User: The target is small ribosomal subunit protein uS8m from Pseudogymnoascus.

Target sequence: MSLVNLANVCSHLQNASRARLGLTSVPASNMILSLSLSLQQSGFLRSVTRGGGQPPPVDALSTYVPEPVTQENVASRRLWLGLKYWNNAPVLSQMAMVSKPTKRIYVDATVIAKLVRGRDAGTVRGLRKPGECIFVSTDRGILEARECVERKIGGMLLCRVL

Starting minibinder: QNLEEAEEMVRILRILIEIAKRYEGDDWAKLALRYLKRQIEKTKDPEAKRILQRLYSVVQSGREEGDKEEVLRYFKRMFRHFKFWAQ

In silico complex, binder last:
Amino acid sequence: MSLVNLANVCSHLQNASRARLGLTSVPASNMILSLSLSLQQSGFLRSVTRGGGQPPPVDALSTYVPEPVTQENVASRRLWLGLKYWNNAPVLSQMAMVSKPTKRIYVDATVIAKLVRGRDAGTVRGLRKPGECIFVSTDRGILEARECVERKIGGMLLCRVL
Amino acid sequence: QNLEEAEEMVRILRILIEIAKRYEGDDWAKLALRYLKRQIEKTKDPEAKRILQRLYSVVQSGREEGDKEEVLRYFKRMFRHFKFWAQ
Repeated sequence: MSLVNLANVCSHLQNASRARLGLTSVPASNMILSLSLSLQQSGFLRSVTRGGGQPPPVDALSTYVPEPVTQENVASRRLWLGLKYWNNAPVLSQMAMVSKPTKRIYVDATVIAKLVRGRDAGTVRGLRKPGECIFVSTDRGILEARECVERKIGGMLLCRVL
Repeated sequence: QNLEEAEEMVRILRILIEIAKRYEGDDWAKLALRYLKRQIEKTKDPEAKRILQRLYSVVQSGREEGDKEEVLRYFKRMFRHFKFWAQ
């Protein structure tokens, strides 16, 4: 179940930031890759690199070419995520699920507009902390809440990130 | 109230984004830090002052690490926050 994997990624990234890791890995999947790229675009991750069980060389992250998938390495495919800190404060400090495997929360763009303006919508608290984001699974991919409002697209609320 | 403060933050962040886009090398950070110092001194609301101080710290770190693009992404995220609050 993809939401179980996402919940594990949320916990892992929050723990990695608290431990001040510079580079960490999560299992590769299309959903986690799409979310990771959206996190990078929003400025929460320094880098997103597809790779194997070994971390890519830090000096060559931009030029790193992952090995082709083979039977020997298919189980070891990972996404390597770069974390960033400004004056010892993490750029990604909190990451938590909004939808759960047992309760998926689907919203339209009107509800998302309430959230981004700081208003609660049902059980979902509005975005009141500066820089806080919600990521949404839509039929156009994973988008940040403000992008959903601008494009007038709804979807399933995935996670809150601060 | 919070609408007037959100509009002021939008204005400040728009200026910071333009500085980051227009100036290269060390100049973007020098101008941004000087501008933020003045805004921090003028701001009376403690929450707004705290946000401006965070922005100042982010620019300092980005200057030291050469991470202007990461700072610009942070400015844009904060800009979107206040822009939607001001509507």

Model: The structures and the effects of every substitution are computed predictions, not measurements.

User: Suppose S61Q and E70F are introduced into the binder. What happens to binding?

Model: It likely improves, and this variant becomes the incumbent. In helix 4, E70 touches only the target's K84, whereas F70 spreads across G43, L45, R46, K84, W86 and V91, plausibly burying nonpolar surface. In helix 3, the longer Q61 keeps serine's contacts with target W86 and N87 and adds a hydrogen bond to the Y85 backbone. Either substitution could contribute.

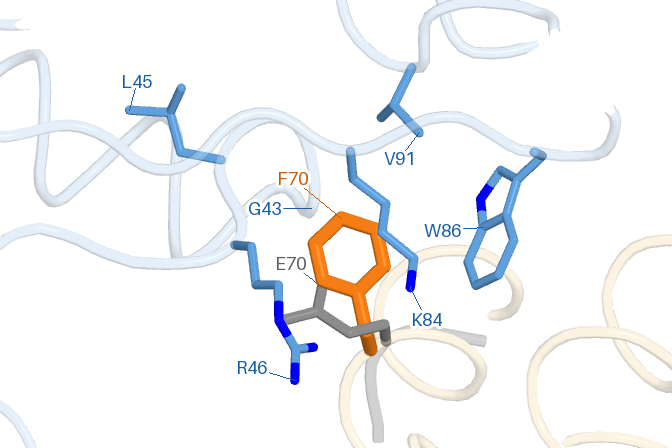
E70F beside target L45, K84, W86 and V91, with the old side chain gray, the new orange and the target blue. Here and below, any dashes link polar atoms that lie close in one sampled model; the description keeps to bonds found in a majority of the models.

User: Would ordering E65Q with R77M give me a better binder?

Model: No, a far worse one is predicted, with no reliable docking. The incumbent's E65 forms a salt bridge with target K84, while its R77 hydrogen-bonds to the backbones of S42, G43 and G131. Glutamine lacks the charge, and methionine's side chain cannot donate those bonds.

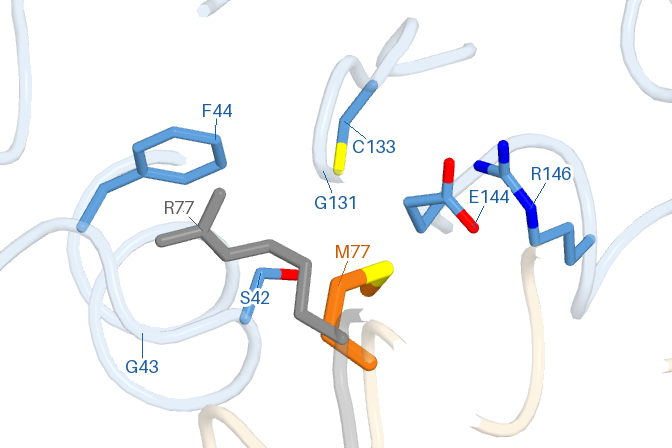
R77M near target S42, G43 and G131.

User: Are E65L and F70A bad news for binding?

Model: Yes, very bad news in the model. L65 gives up the bridge to target K84, and A70 keeps only W86 from phenylalanine's broad footprint. Both losses fall on the same patch, which may compound them.

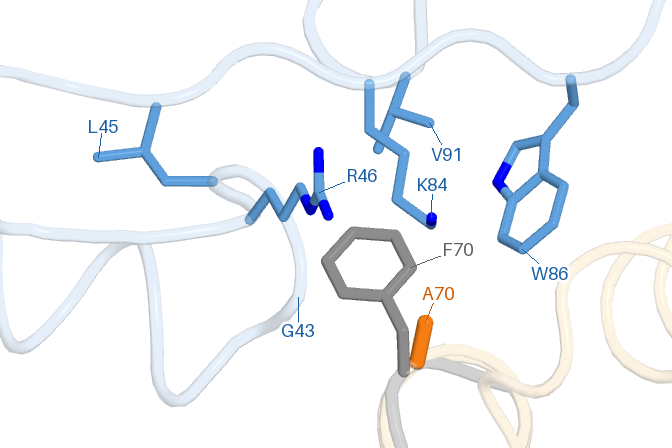
F70A near target L45, K84 and W86.

User: How does E65F with F84W look?

Model: Poor; predicted binding deteriorates. F65 merely grazes target K84, where glutamate pairs with its charge. Near the end of binder helix 4, W84 keeps phenylalanine's contacts with target V116, R146 and V149 but loses E150.

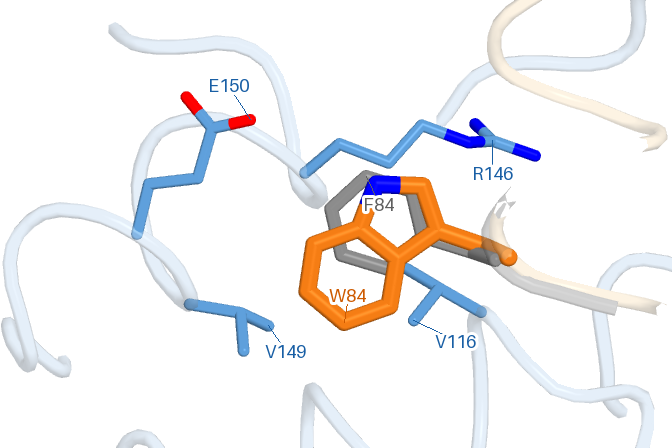
F84W beside target V116, R146, V149 and E150.

User: Does the R73Y, H81F variant show enhanced affinity over the incumbent?

Model: No, predicted affinity is comparable, so the incumbent stays. Y73 trades a hydrogen bond to the target's Q40 backbone for packing against Q41 and G43. F81 extends histidine's P130 contact to R128 and K129. Gains and losses may cancel.

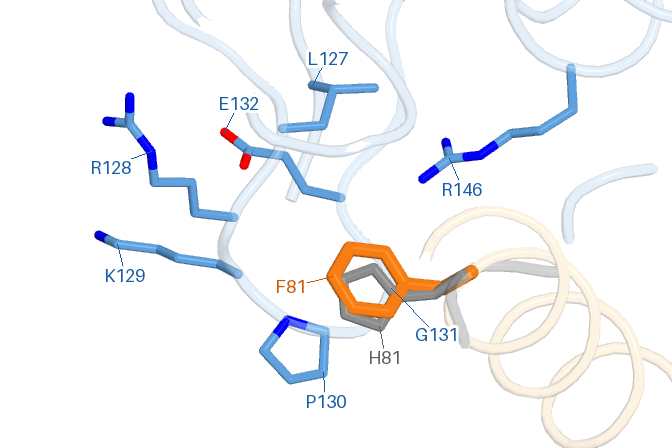
H81F beside target R128, K129 and P130.

User: Suppose Q61L and F84Y go in. What happens?

Model: Binding probably weakens. L61 still leans on target W86, but its nonpolar side chain cannot hydrogen-bond to the Y85 and N87 backbones. Y84 loses target E150, and the binder's F70 slips off L45 and R46.

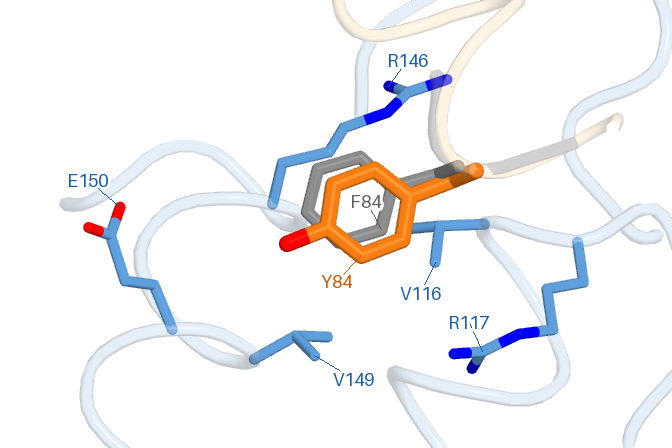
F84Y near target V116, R146, V149 and E150.

User: Would R77M with R80P be a better binder to order?

Model: No, it is expected to be much worse, and the model cannot place it with confidence. Methionine again removes R77's hydrogen bonds to the target backbone. Proline replaces an arginine resting on target R146 and probably disrupts helix 4.

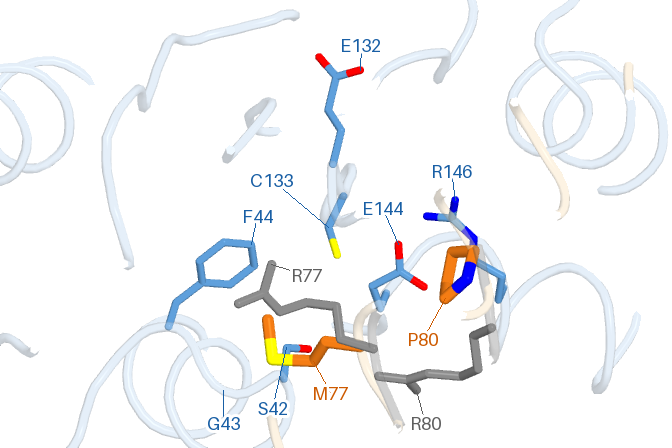
R77M and R80P, overlaid on the earlier design's pose, near target S42, G43 and R146.

User: Do R73E and R80D spell trouble?

Model: Yes, predicted binding drops. E73 loses the hydrogen bond to target Q40, and D80 hardly reaches R146, despite their opposite charges. These shorter acids may lack arginine's reach. The binder's R77 also loses its bond to target G43.

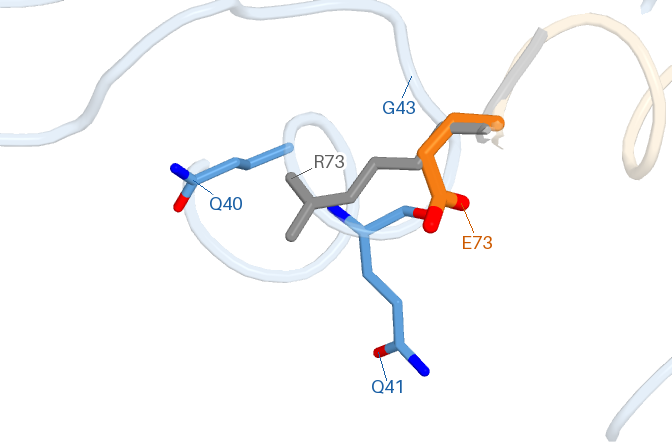
R73E near target Q40, Q41 and G43.

User: How do R77W and H81W look?

Model: Very poor; the prediction finds no dependable binding arrangement. Tryptophan cannot reproduce R77's fan of hydrogen bonds to target S42, G43 and G131, which could be reason enough. Its effect in place of H81, beside target P130, cannot be read separately.

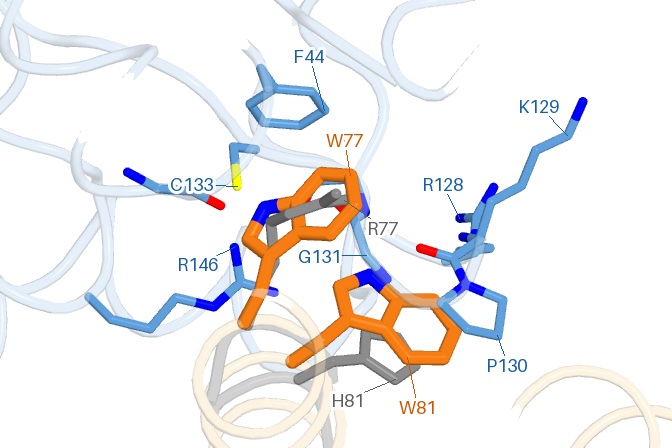
R77W and H81W, overlaid on the earlier design's pose, near target S42, F44 and P130.

User: Does D67W with F70H enhance affinity?

Model: No, predicted affinity is greatly diminished. D67, in the loop before helix 4, forms salt bridges with target R46 and K84; W67 only touches W86. H70 hydrogen-bonds to K84 but loses G43, L45 and V91, and the binder's E65 loses its bridge too. Both charge pairing and nonpolar packing appear to suffer.

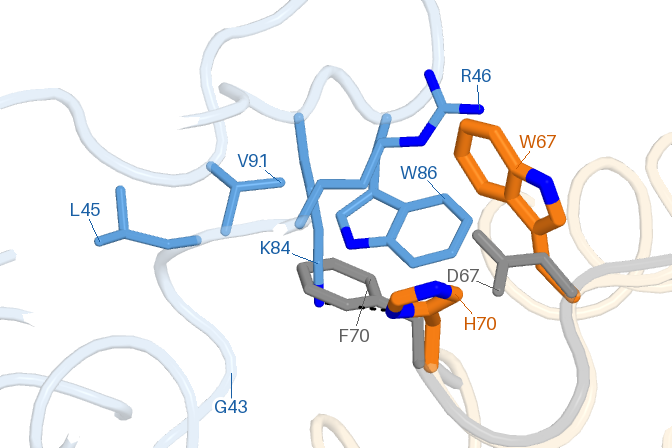
F70H and D67W near target R46, K84 and W86.

User: Suppose I introduce V58A and H81W. What happens?

Model: Binding likely improves, making this the new incumbent. Where H81 touches only target P130, the larger W81 lies along R128 through E132, reaches R146 and hydrogen-bonds to the K129 backbone. In helix 3, A58 keeps valine's contact with target W86, while the binder's R54 gains a bond to the P90 backbone. Tryptophan's coverage is the likelier cause, though unproven. It also points to R77W as the problem in the earlier pairing.

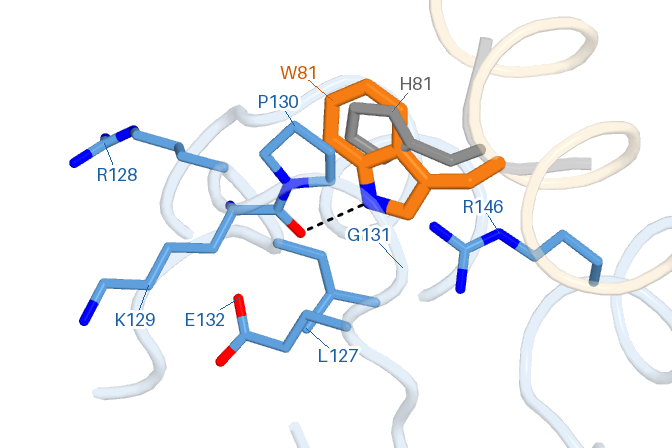
H81W beside target R128 through E132 and R146.

User: Would ordering Q61H with W81Y give me something better?

Model: No, an equivalent binder is predicted, and the incumbent stands. H61 keeps target W86 and the N87 bond, losing the one to Y85. Y81 gives up E132 and R146 but still covers R128 through G131, and its backbone hydrogen bond moves from K129 to R128. That seems sufficient.

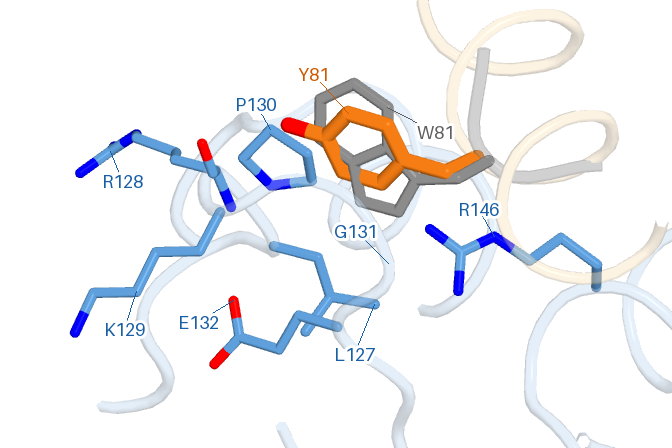
W81Y beside target R128, K129, P130 and G131.

User: Are W81F and F84W bad news?

Model: No, neither good nor bad in the model. F81 covers target R128 through G131 without tryptophan's hydrogen bond, and W84 exchanges target E150 for R117. Both rings seem tolerated, suggesting that E65F drives the earlier decline alongside F84W.

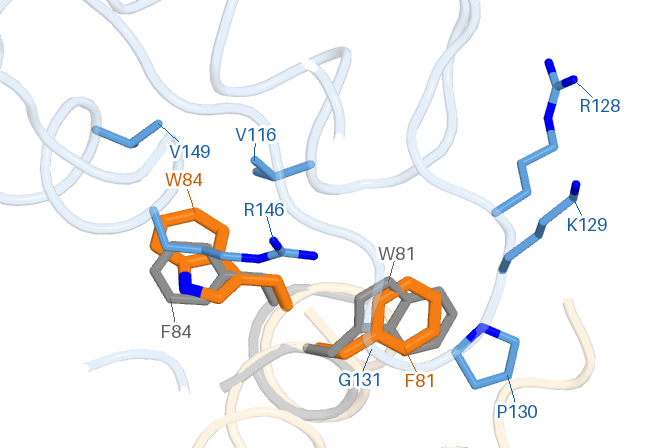
W81F and F84W near target V116, P130, R146 and V149.

User: How does D67N with R80V look?

Model: Poor; computed binding weakens. Neutral N67 loses the salt bridges to target R46 and K84. The incumbent's R80 now pairs with target E147 and E150, whereas V80 only brushes R146. Lost charge pairing is a plausible cause.

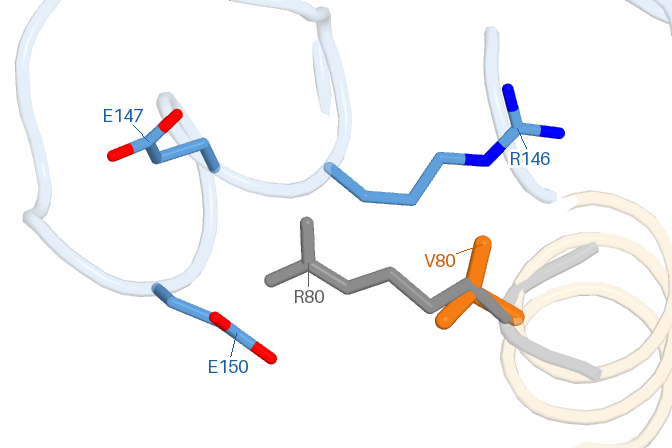
R80V near target R146, E147 and E150.

User: Does the R80P, F84I variant have enhanced affinity?

Model: No, it is predicted to be sharply diminished, with no trustworthy placement on the target. Proline removes R80's salt bridges and again threatens the helix. Isoleucine replaces the flat ring lying against target V116 and V149, but its share of the damage is unknown.

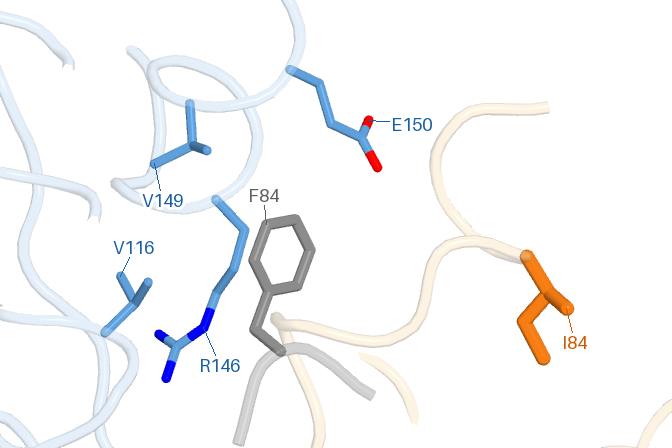
F84I, overlaid on the earlier design's pose, near target V116, R146, V149 and E150.

User: Suppose M78Y and R80N are introduced. What follows?

Model: Probably little change, so neither is kept. In helix 4, Y78 packs against target P130 and G131 as methionine does. N80 loses the bridges to E147 and E150, so these may be dispensable, or offset by new contacts from the binder's Y74 and R77 to target V91. That makes D67N the stronger suspect in its pairing with R80V.

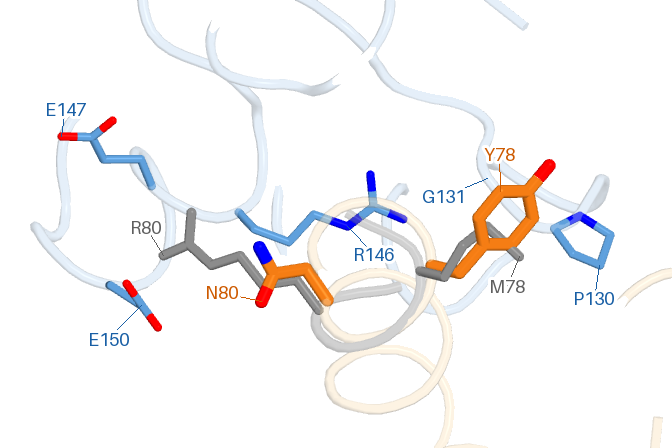
M78Y and R80N near target P130, G131 and R146.

User: Would M78I with F84Y be a better order?

Model: No, a worse binder is expected. The shorter, branched I78 scarcely meets target P130 and G131. Y84 gains a hydrogen bond to target E150 but loses V149, and the binder's W81 withdraws from E132 and R146. Looser packing may outweigh the new bond.

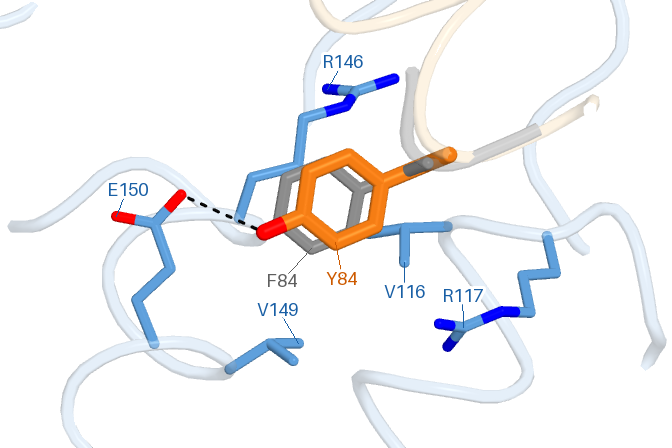
F84Y near target V116, R146, V149 and E150.

User: Are R54Q and W81F bad news for binding?

Model: Yes, it is predicted to weaken. Q54, in helix 3, loses arginine's bond to the target's P90 backbone and finds no lasting partner. F81 again gives up E132, R146 and the K129 bond. Since W81F is tolerated alongside F84W, R54Q is the likelier cause.

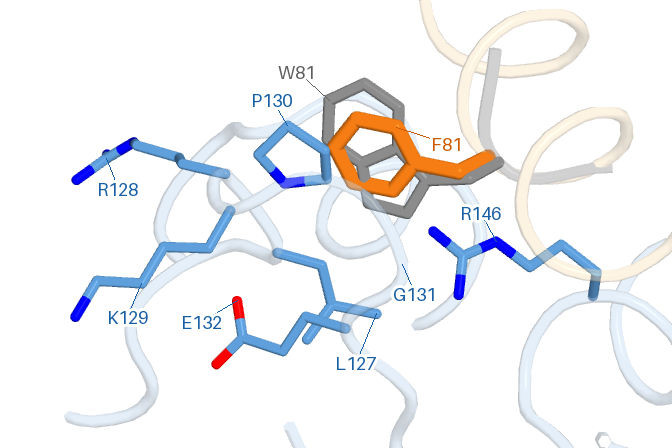
W81F beside target R128, K129, P130 and G131.

User: Which design is best overall, and what does this target want?

Model: The incumbent, carrying V58A, Q61 from S61Q, E70F and H81W, is predicted to bind far better than the start, with a confidently modelled interface.

Final sequence: QNLEEAEEMVRILRILIEIAKRYEGDDWAKLALRYLKRQIEKTKDPEAKRILQRLYSAVQQGREEGDKEFVLRYFKRMFRWFKFWAQ

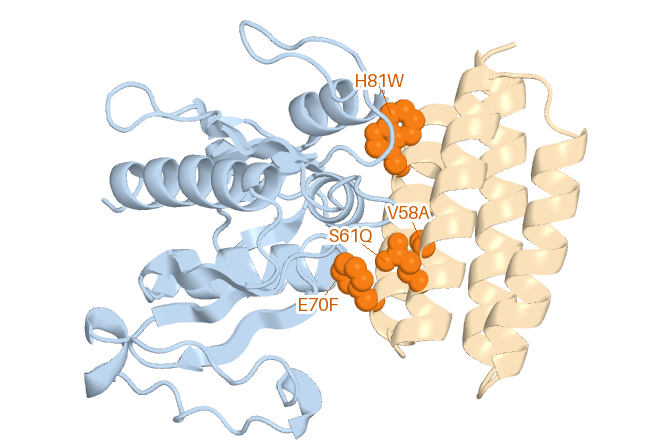
The final complex, with the target pale blue, the binder pale orange and the side chains that differ from the start as orange spheres.

The predictions favor aromatic rings along binder helix 4: phenylalanine at 70 for the target's L45, W86 and V91 patch; tryptophan at 81 for the loop around P130, with tyrosine or phenylalanine sometimes matching it; and phenylalanine or tryptophan at 84 against V116 and V149. Position 78 appears to need the reach of methionine or tyrosine.

They also favor keeping the binder's acidic E65 and D67 opposite the target's basic K84 and R46, and hydrogen-bond donors facing its exposed backbone: arginine at 77 above all, glutamine or histidine at 61, and probably arginine at 54.

Because every round pairs substitutions, individual effects remain inferences. Still, the predictions argue against replacing R77, shrinking F70, neutralizing either acid, or introducing proline at 80, tyrosine at 84, or acids at both 73 and 80.